Target, dihydroneopterin aldolase from Deinococcus: MTSRVVLEGLEFHARHGVYDTEAVLGARFVVDAELHYDFAGLPDDLARAVNYAAVYDAIRDEVTGRRHNLIEVLTDRIARRLLCDQPTLERVVVRVHKPFAPLPGVFRDVYAELELRQDTARA

Starting minibinder, 73 residues: QRLYFDLIESDDPEVGEIFRRAYEKVKPIFFEEHGDDPENDEELALLVYAYAQQQYEDDPAILARIRRVMASR

The site comprised two stretches of the target. One ran from loop residues V18 and Y19 through helical D20, T21, V24 and L25 to a strand carrying A27 and R28. The other was the largely nonpolar loop from F100 to F107. The binder's helix 2 lay against the target's helix, helix 3 spanned both stretches, and helix 4 met the far end of the loop. All structures and binding effects described here came from computation, not experiment. Each step was compared with the baseline, the best design up to that point, and every mutation was in the binder.

Step 1 changed I to V at position 29 and Q to M at both 53 and 54. I29 had rested on target D20, T21, V24 and L25. Both glutamines had touched target F100, and Q54 had also met A27 and hydrogen-bonded to the R28 backbone. The set was predicted to be harmless, but no better, so the baseline stayed. V29 kept only T21 and V24, M53 kept F100, and M54 traded the hydrogen bond for wider packing that took in H13 and G26. Gains and losses may have cancelled.

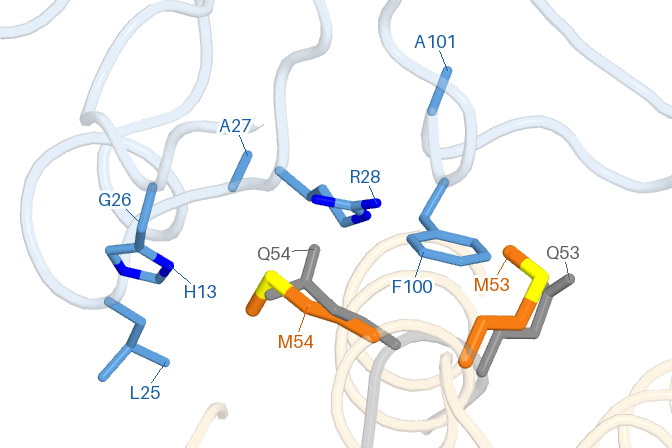
Q to M at 53 and 54 near target A27, R28 and F100, with old side chains gray, new ones orange and target residues blue. Here and below, any dashes link polar atoms that lie close in one sampled model; the text goes by what most predictions agree on, which may be fewer bonds.

Step 2 made V to L at position 26, E to K at 33 and A to L at 50. These had touched target T21, D20 and P102 respectively, with E33 placing acid beside acid. The variant ranked far worse and could not be placed reliably on the target. Lysine should have suited D20 in charge, so crowding by a leucine, perhaps against P102, was one plausible cause.

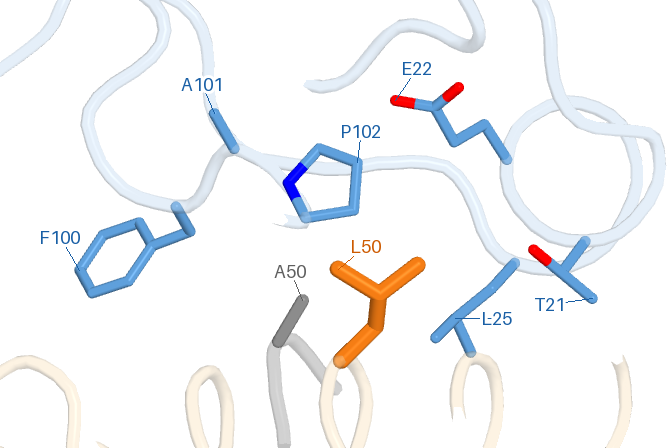
A to L at 50, with target L25, F100 and P102.

Step 3 introduced E to L at position 43, A to S at 50 and Q to N at 54, all in helix 3. E43 had only grazed target Y19, A50 had sat on P102, and Q54 had bonded to the R28 backbone. Predicted affinity rose, and all three mutations entered the baseline. L43 now packed on Y19, S50 added a hydrogen bond to the F100 backbone, and N54 preserved the glutamine's contacts. Binder E33 also gained a bond to the D20 backbone, and D58 a salt bridge with R28. Covering an aromatic ring and satisfying backbone groups probably helped, though no mutation was tested alone.

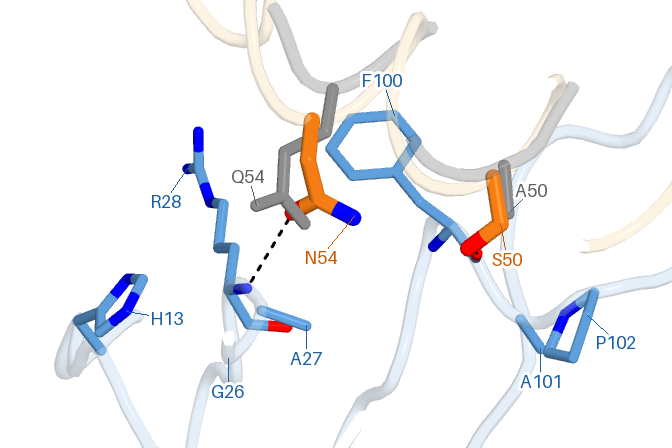
Q to N at 54 and A to S at 50, with target R28, F100 and P102.

In step 4 the mutations were L to F at position 46, L to W at 47 and R to H at 67. L46 had covered target P102, L103 and P104, L47 had touched Y19 and P102, and R67 had leaned on V106. The combination was predicted to be very harmful, leaving no dependable binding mode. Two adjacent aromatics may have been too bulky beside the target's prolines.

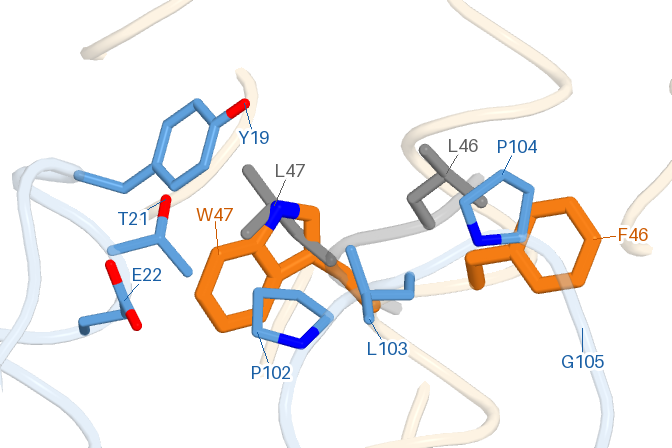
L to W at 47 and L to F at 46, with target Y19, P102 and P104.

Step 5 tried I to H at position 29, L to Y at 46 and A to V at 71. I29 had lain along the target helix and L46 along P102 to P104, while A71 had just brushed V106. Predicted affinity fell sharply. H29 lost D20 and T21, and Y46 lost L103, although V71 reached G105 and V106. Flat, partly polar rings seemed to fit less well than the aliphatic side chains they replaced.

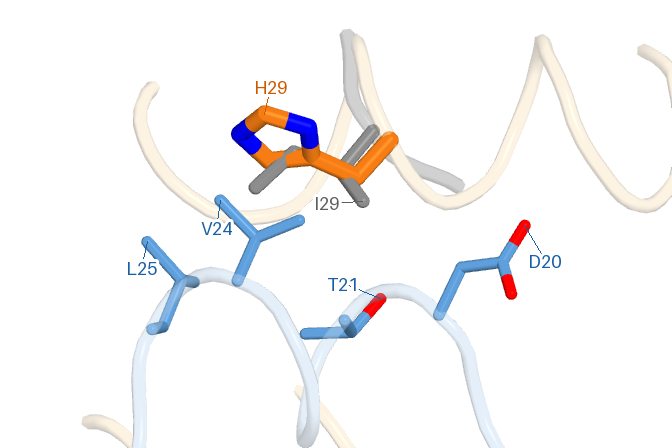
I to H at 29, with target D20, T21, V24 and L25.

Step 6 combined I to K at position 29, Y to F at 51 and M to F at 70. Both I29 and Y51 had touched target L25, and M70 had met P104. This design ranked much worse. K29 lost L25 and formed no salt bridge with D20, while both phenylalanines kept their predecessors' partners. A charge on a mostly nonpolar patch may have been costly, but the contacts changed little for so large a drop.

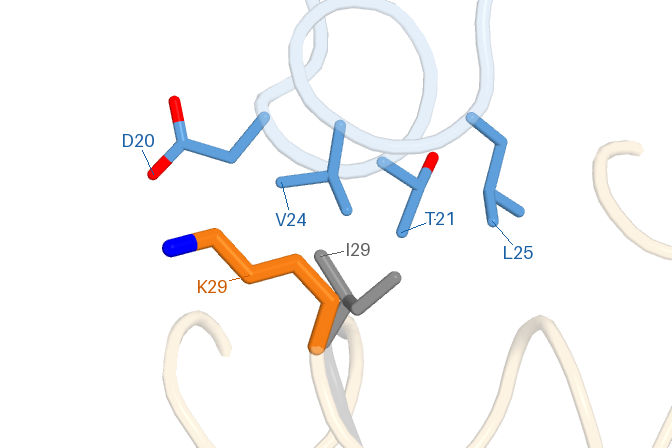
I to K at 29 beside target D20, V24 and L25.

Step 7 made L to V at position 43, Y to I at 49 and L to I at 63. L43 had packed on target Y19, Y49 had hydrogen-bonded to the G105 backbone, and L63 had touched F100. The mutations were predicted to be harmful. V43 and I63 kept their partners, but I49 had no lasting hold on the target, and binder M70 moved from P104 to V106. Losing the tyrosine's bond likely loosened this end of the interface.

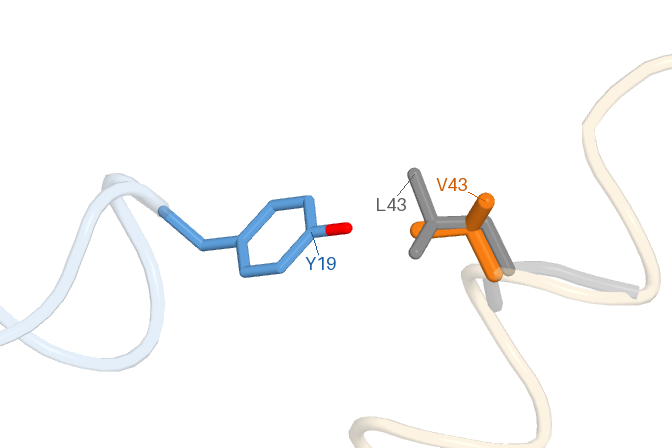
L to V at 43, with target Y19.

Step 8 changed E to D at position 33, L to F at 43 and Y to E at 49. E33 and Y49 had bonded to the target backbone at D20 and G105, and L43 had lain on Y19. Predicted affinity fell a long way. F43 still met Y19, but both hydrogen bonds disappeared, and the shorter D33 remained near the like charge of D20. Repulsion without a compensating bond could have added to the loss at 49.

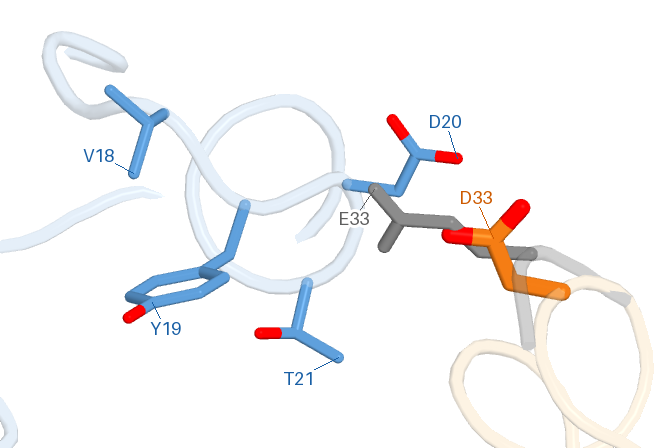
E to D at 33, with target Y19, D20 and T21.

Step 9 brought L to F at position 46, L to R at 47 and E to D at 57. The leucines had flanked target P102, and E57, in the loop after helix 3, had touched F100 and formed a salt bridge with R28. The design ranked far worse, with no trustworthy placement. F46 had also been present in step 4, which cast suspicion on it, though burying an arginine at 47 could have been equally disruptive.

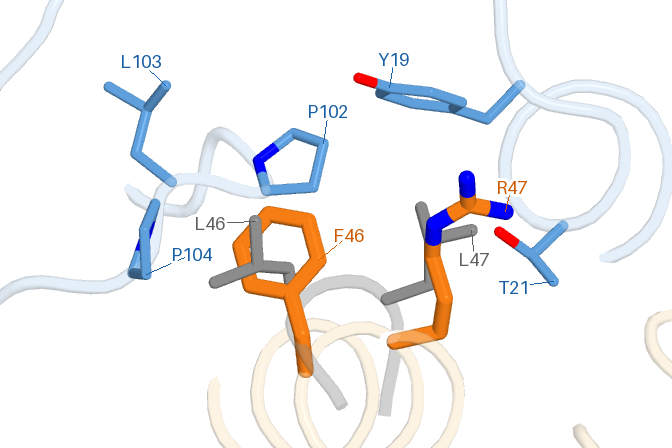
L to F at 46 and L to R at 47, with target Y19, P102 and P104.

Step 10 made S to A at position 10, V to L at 48 and E to R at 57. Neither S10 nor V48 had made consistent contact with the target, whereas E57 had paired with R28. The set was predicted to be helpful and became the baseline. R57 packed on R28 and F100 despite the like charge, and A10 and L48 stayed off the target. Binder L47 picked up T21, while L63 left F100. The contacts did not readily explain the gain. Binder D58 still paired with R28, perhaps making a second acid unnecessary, and A10 or L48 may have steadied the fold.

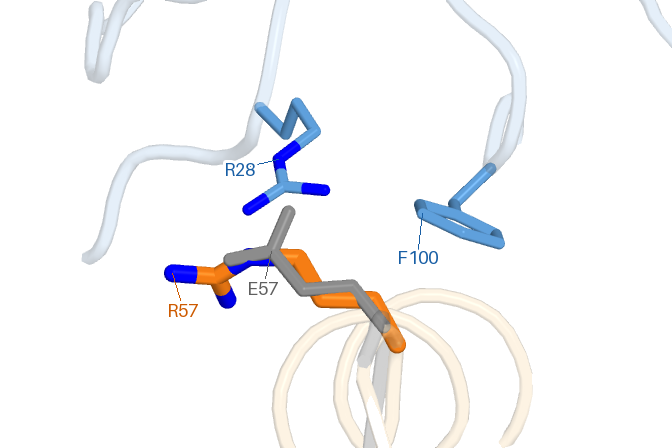
E to R at 57 beside target R28 and F100.

Step 11 tested L to I at position 47, Y to Q at 51 and R to Y at 57. L47 had touched target Y19, T21 and P102, Y51 had covered L25, and R57 had lain on R28 and F100. Predicted affinity fell. Each replacement kept those partners, and Y57 hydrogen-bonded to R28. However, binder D58 lost its salt bridge, V26 lost T21 and L46 lost L103, suggesting a subtle worsening of fit across the interface.

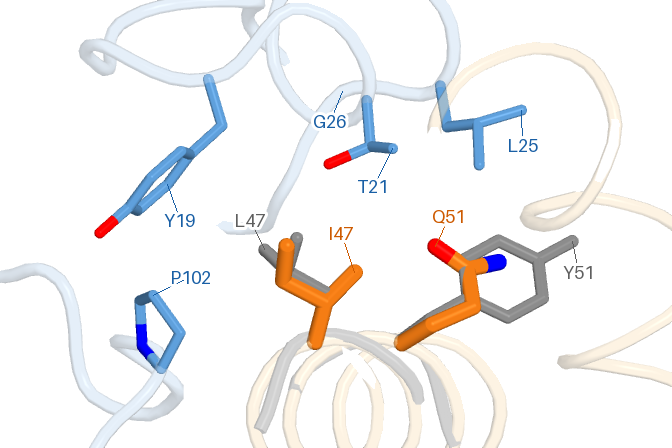
L to I at 47 and Y to Q at 51, with target Y19, L25 and P102.

Step 12 involved E to K at position 33, Q to W at 53 and M to W at 70, whose target partners had been D20, F100 and P104. It was predicted to be severely harmful, and no convincing complex emerged. The tryptophans may have crowded the target loop. As in step 2, lysine opposite D20 brought no rescue, though larger residues elsewhere accompanied it both times.

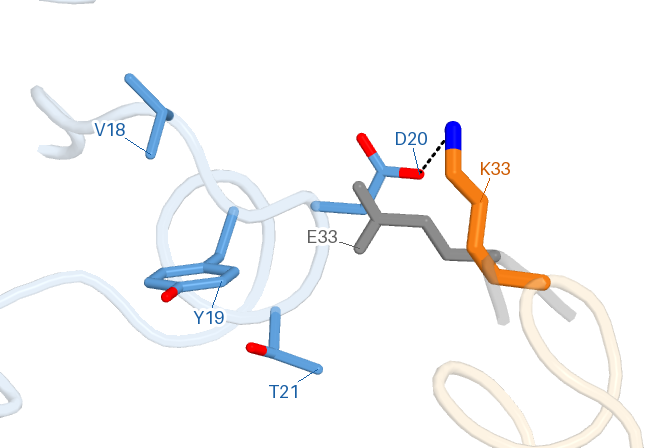
E to K at 33, with target Y19, D20 and T21.

Step 13 changed Q to F at position 53, N to I at 54 and D to Q at 58. Q53 had touched target F100, while N54 and D58 had held R28 by its backbone and its charge. The variant ranked far worse, and its position on the target was uncertain. Methionines had been tolerated at 53 and 54, so rigid or branched shapes, or removal of the acid, were likelier causes than hydrophobicity itself.

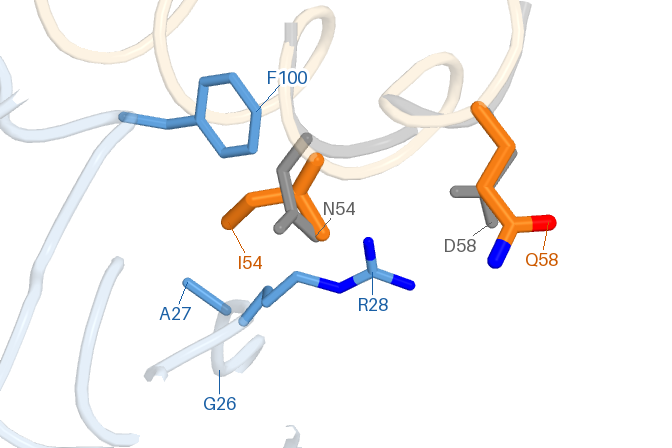
N to I at 54 and D to Q at 58, overlaid on the baseline's pose near target A27, R28 and F100.

Step 14 made V to A at position 26, Y to F at 51 and M to A at 70. These residues had rested on target T21, L25 and P104 respectively. Predicted affinity fell steeply. F51 kept L25, but A26 only skimmed the target, A70 lost contact, and binder I29 slipped off T21 and L25. The alanines probably left gaps. F51 had also featured in step 6, so a role for the tyrosine hydroxyl remained possible.

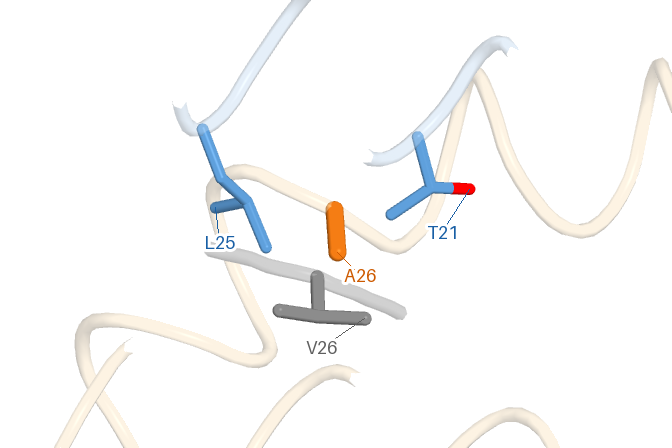
V to A at 26, with target T21 and L25.

Step 15 tried I to Q at position 29, S to D at 50 and N to Y at 54. I29 had packed on the target helix, and S50 and N54 had bonded to the F100 and R28 backbones. The set was predicted to be very harmful and gave no reliable docking arrangement. Aspartate would have brought an unpaired charge beside P102, and tyrosine may not have fitted between A27 and F100.

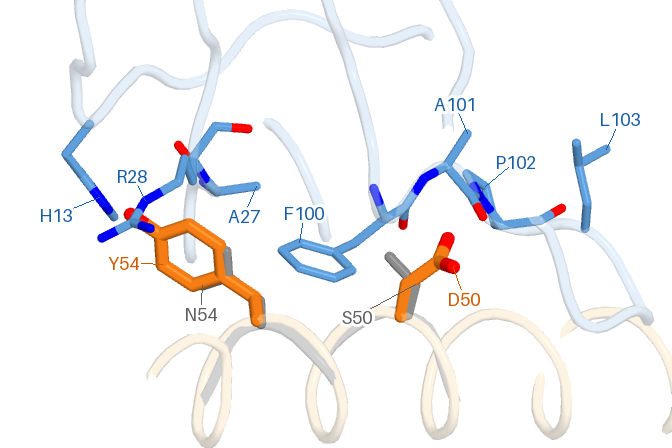
N to Y at 54 and S to D at 50, overlaid on the baseline's pose near target R28, F100 and P102.

Step 16 introduced L to D at position 46, S to E at 50 and A to W at 71. L46 and S50 had both pressed on target P102, and A71 had lightly touched V106. This design ranked far worse too, with no credible bound arrangement. Two carboxylates against a nonpolar loop would likely have shed water without finding a countercharge.

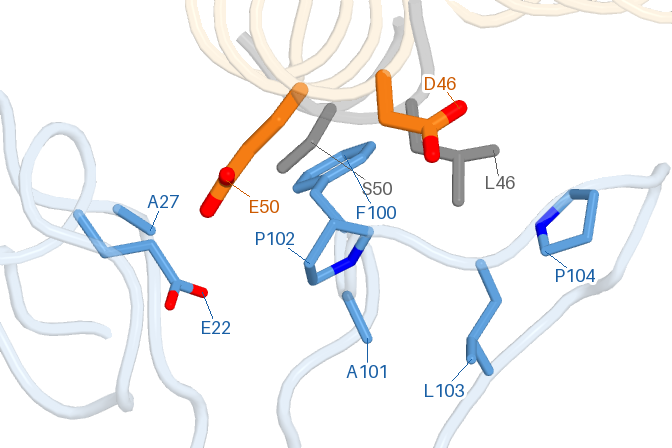
S to E at 50 and L to D at 46, with target F100, P102 and P104.

The best design was that of step 10, carrying A10, L43, L48, S50, N54 and R57. It ranked far better than the start, and its interface was predicted with confidence.

Final sequence: QRLYFDLIEADDPEVGEIFRRAYEKVKPIFFEEHGDDPENDELLALLLYSYAQNQYRDDPAILARIRRVMASR

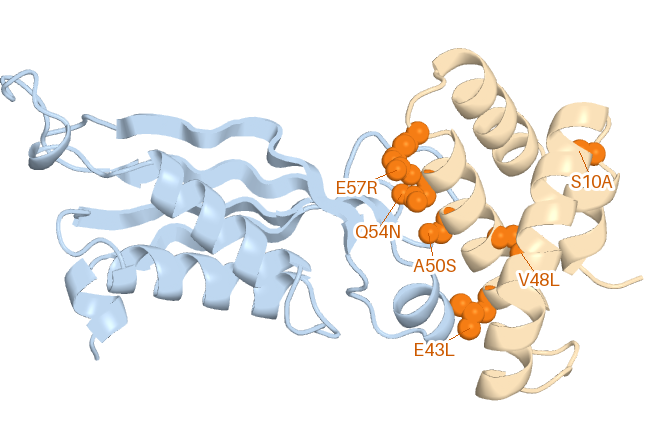
The final complex, with the target pale blue, the binder pale orange and side chains that differ from the start as orange spheres.

The predictions favored medium-sized aliphatic side chains on the target's nonpolar surfaces: binder V26 and I29 on the target helix, L43 on Y19, L46 and L47 around P102, and M70 on P104, along with Y51 over L25. They also favored hydrogen bonds to the target backbone, from E33 to D20, Y49 to G105, a small S50 to F100 and N54 to R28. Near target R28, they favored an acid at 58 and accepted arginine at 57.

Because mutations always came in groups, the cautions applied to combinations. The predictions disfavored designs with aromatics at 46, 47, 53, 54 or 70, charged or polar residues at 29, 46 or 47, anything larger than serine at 50, or alanines at 26 and 70. Good packing and backbone bonds appeared to matter more than simple charge matching.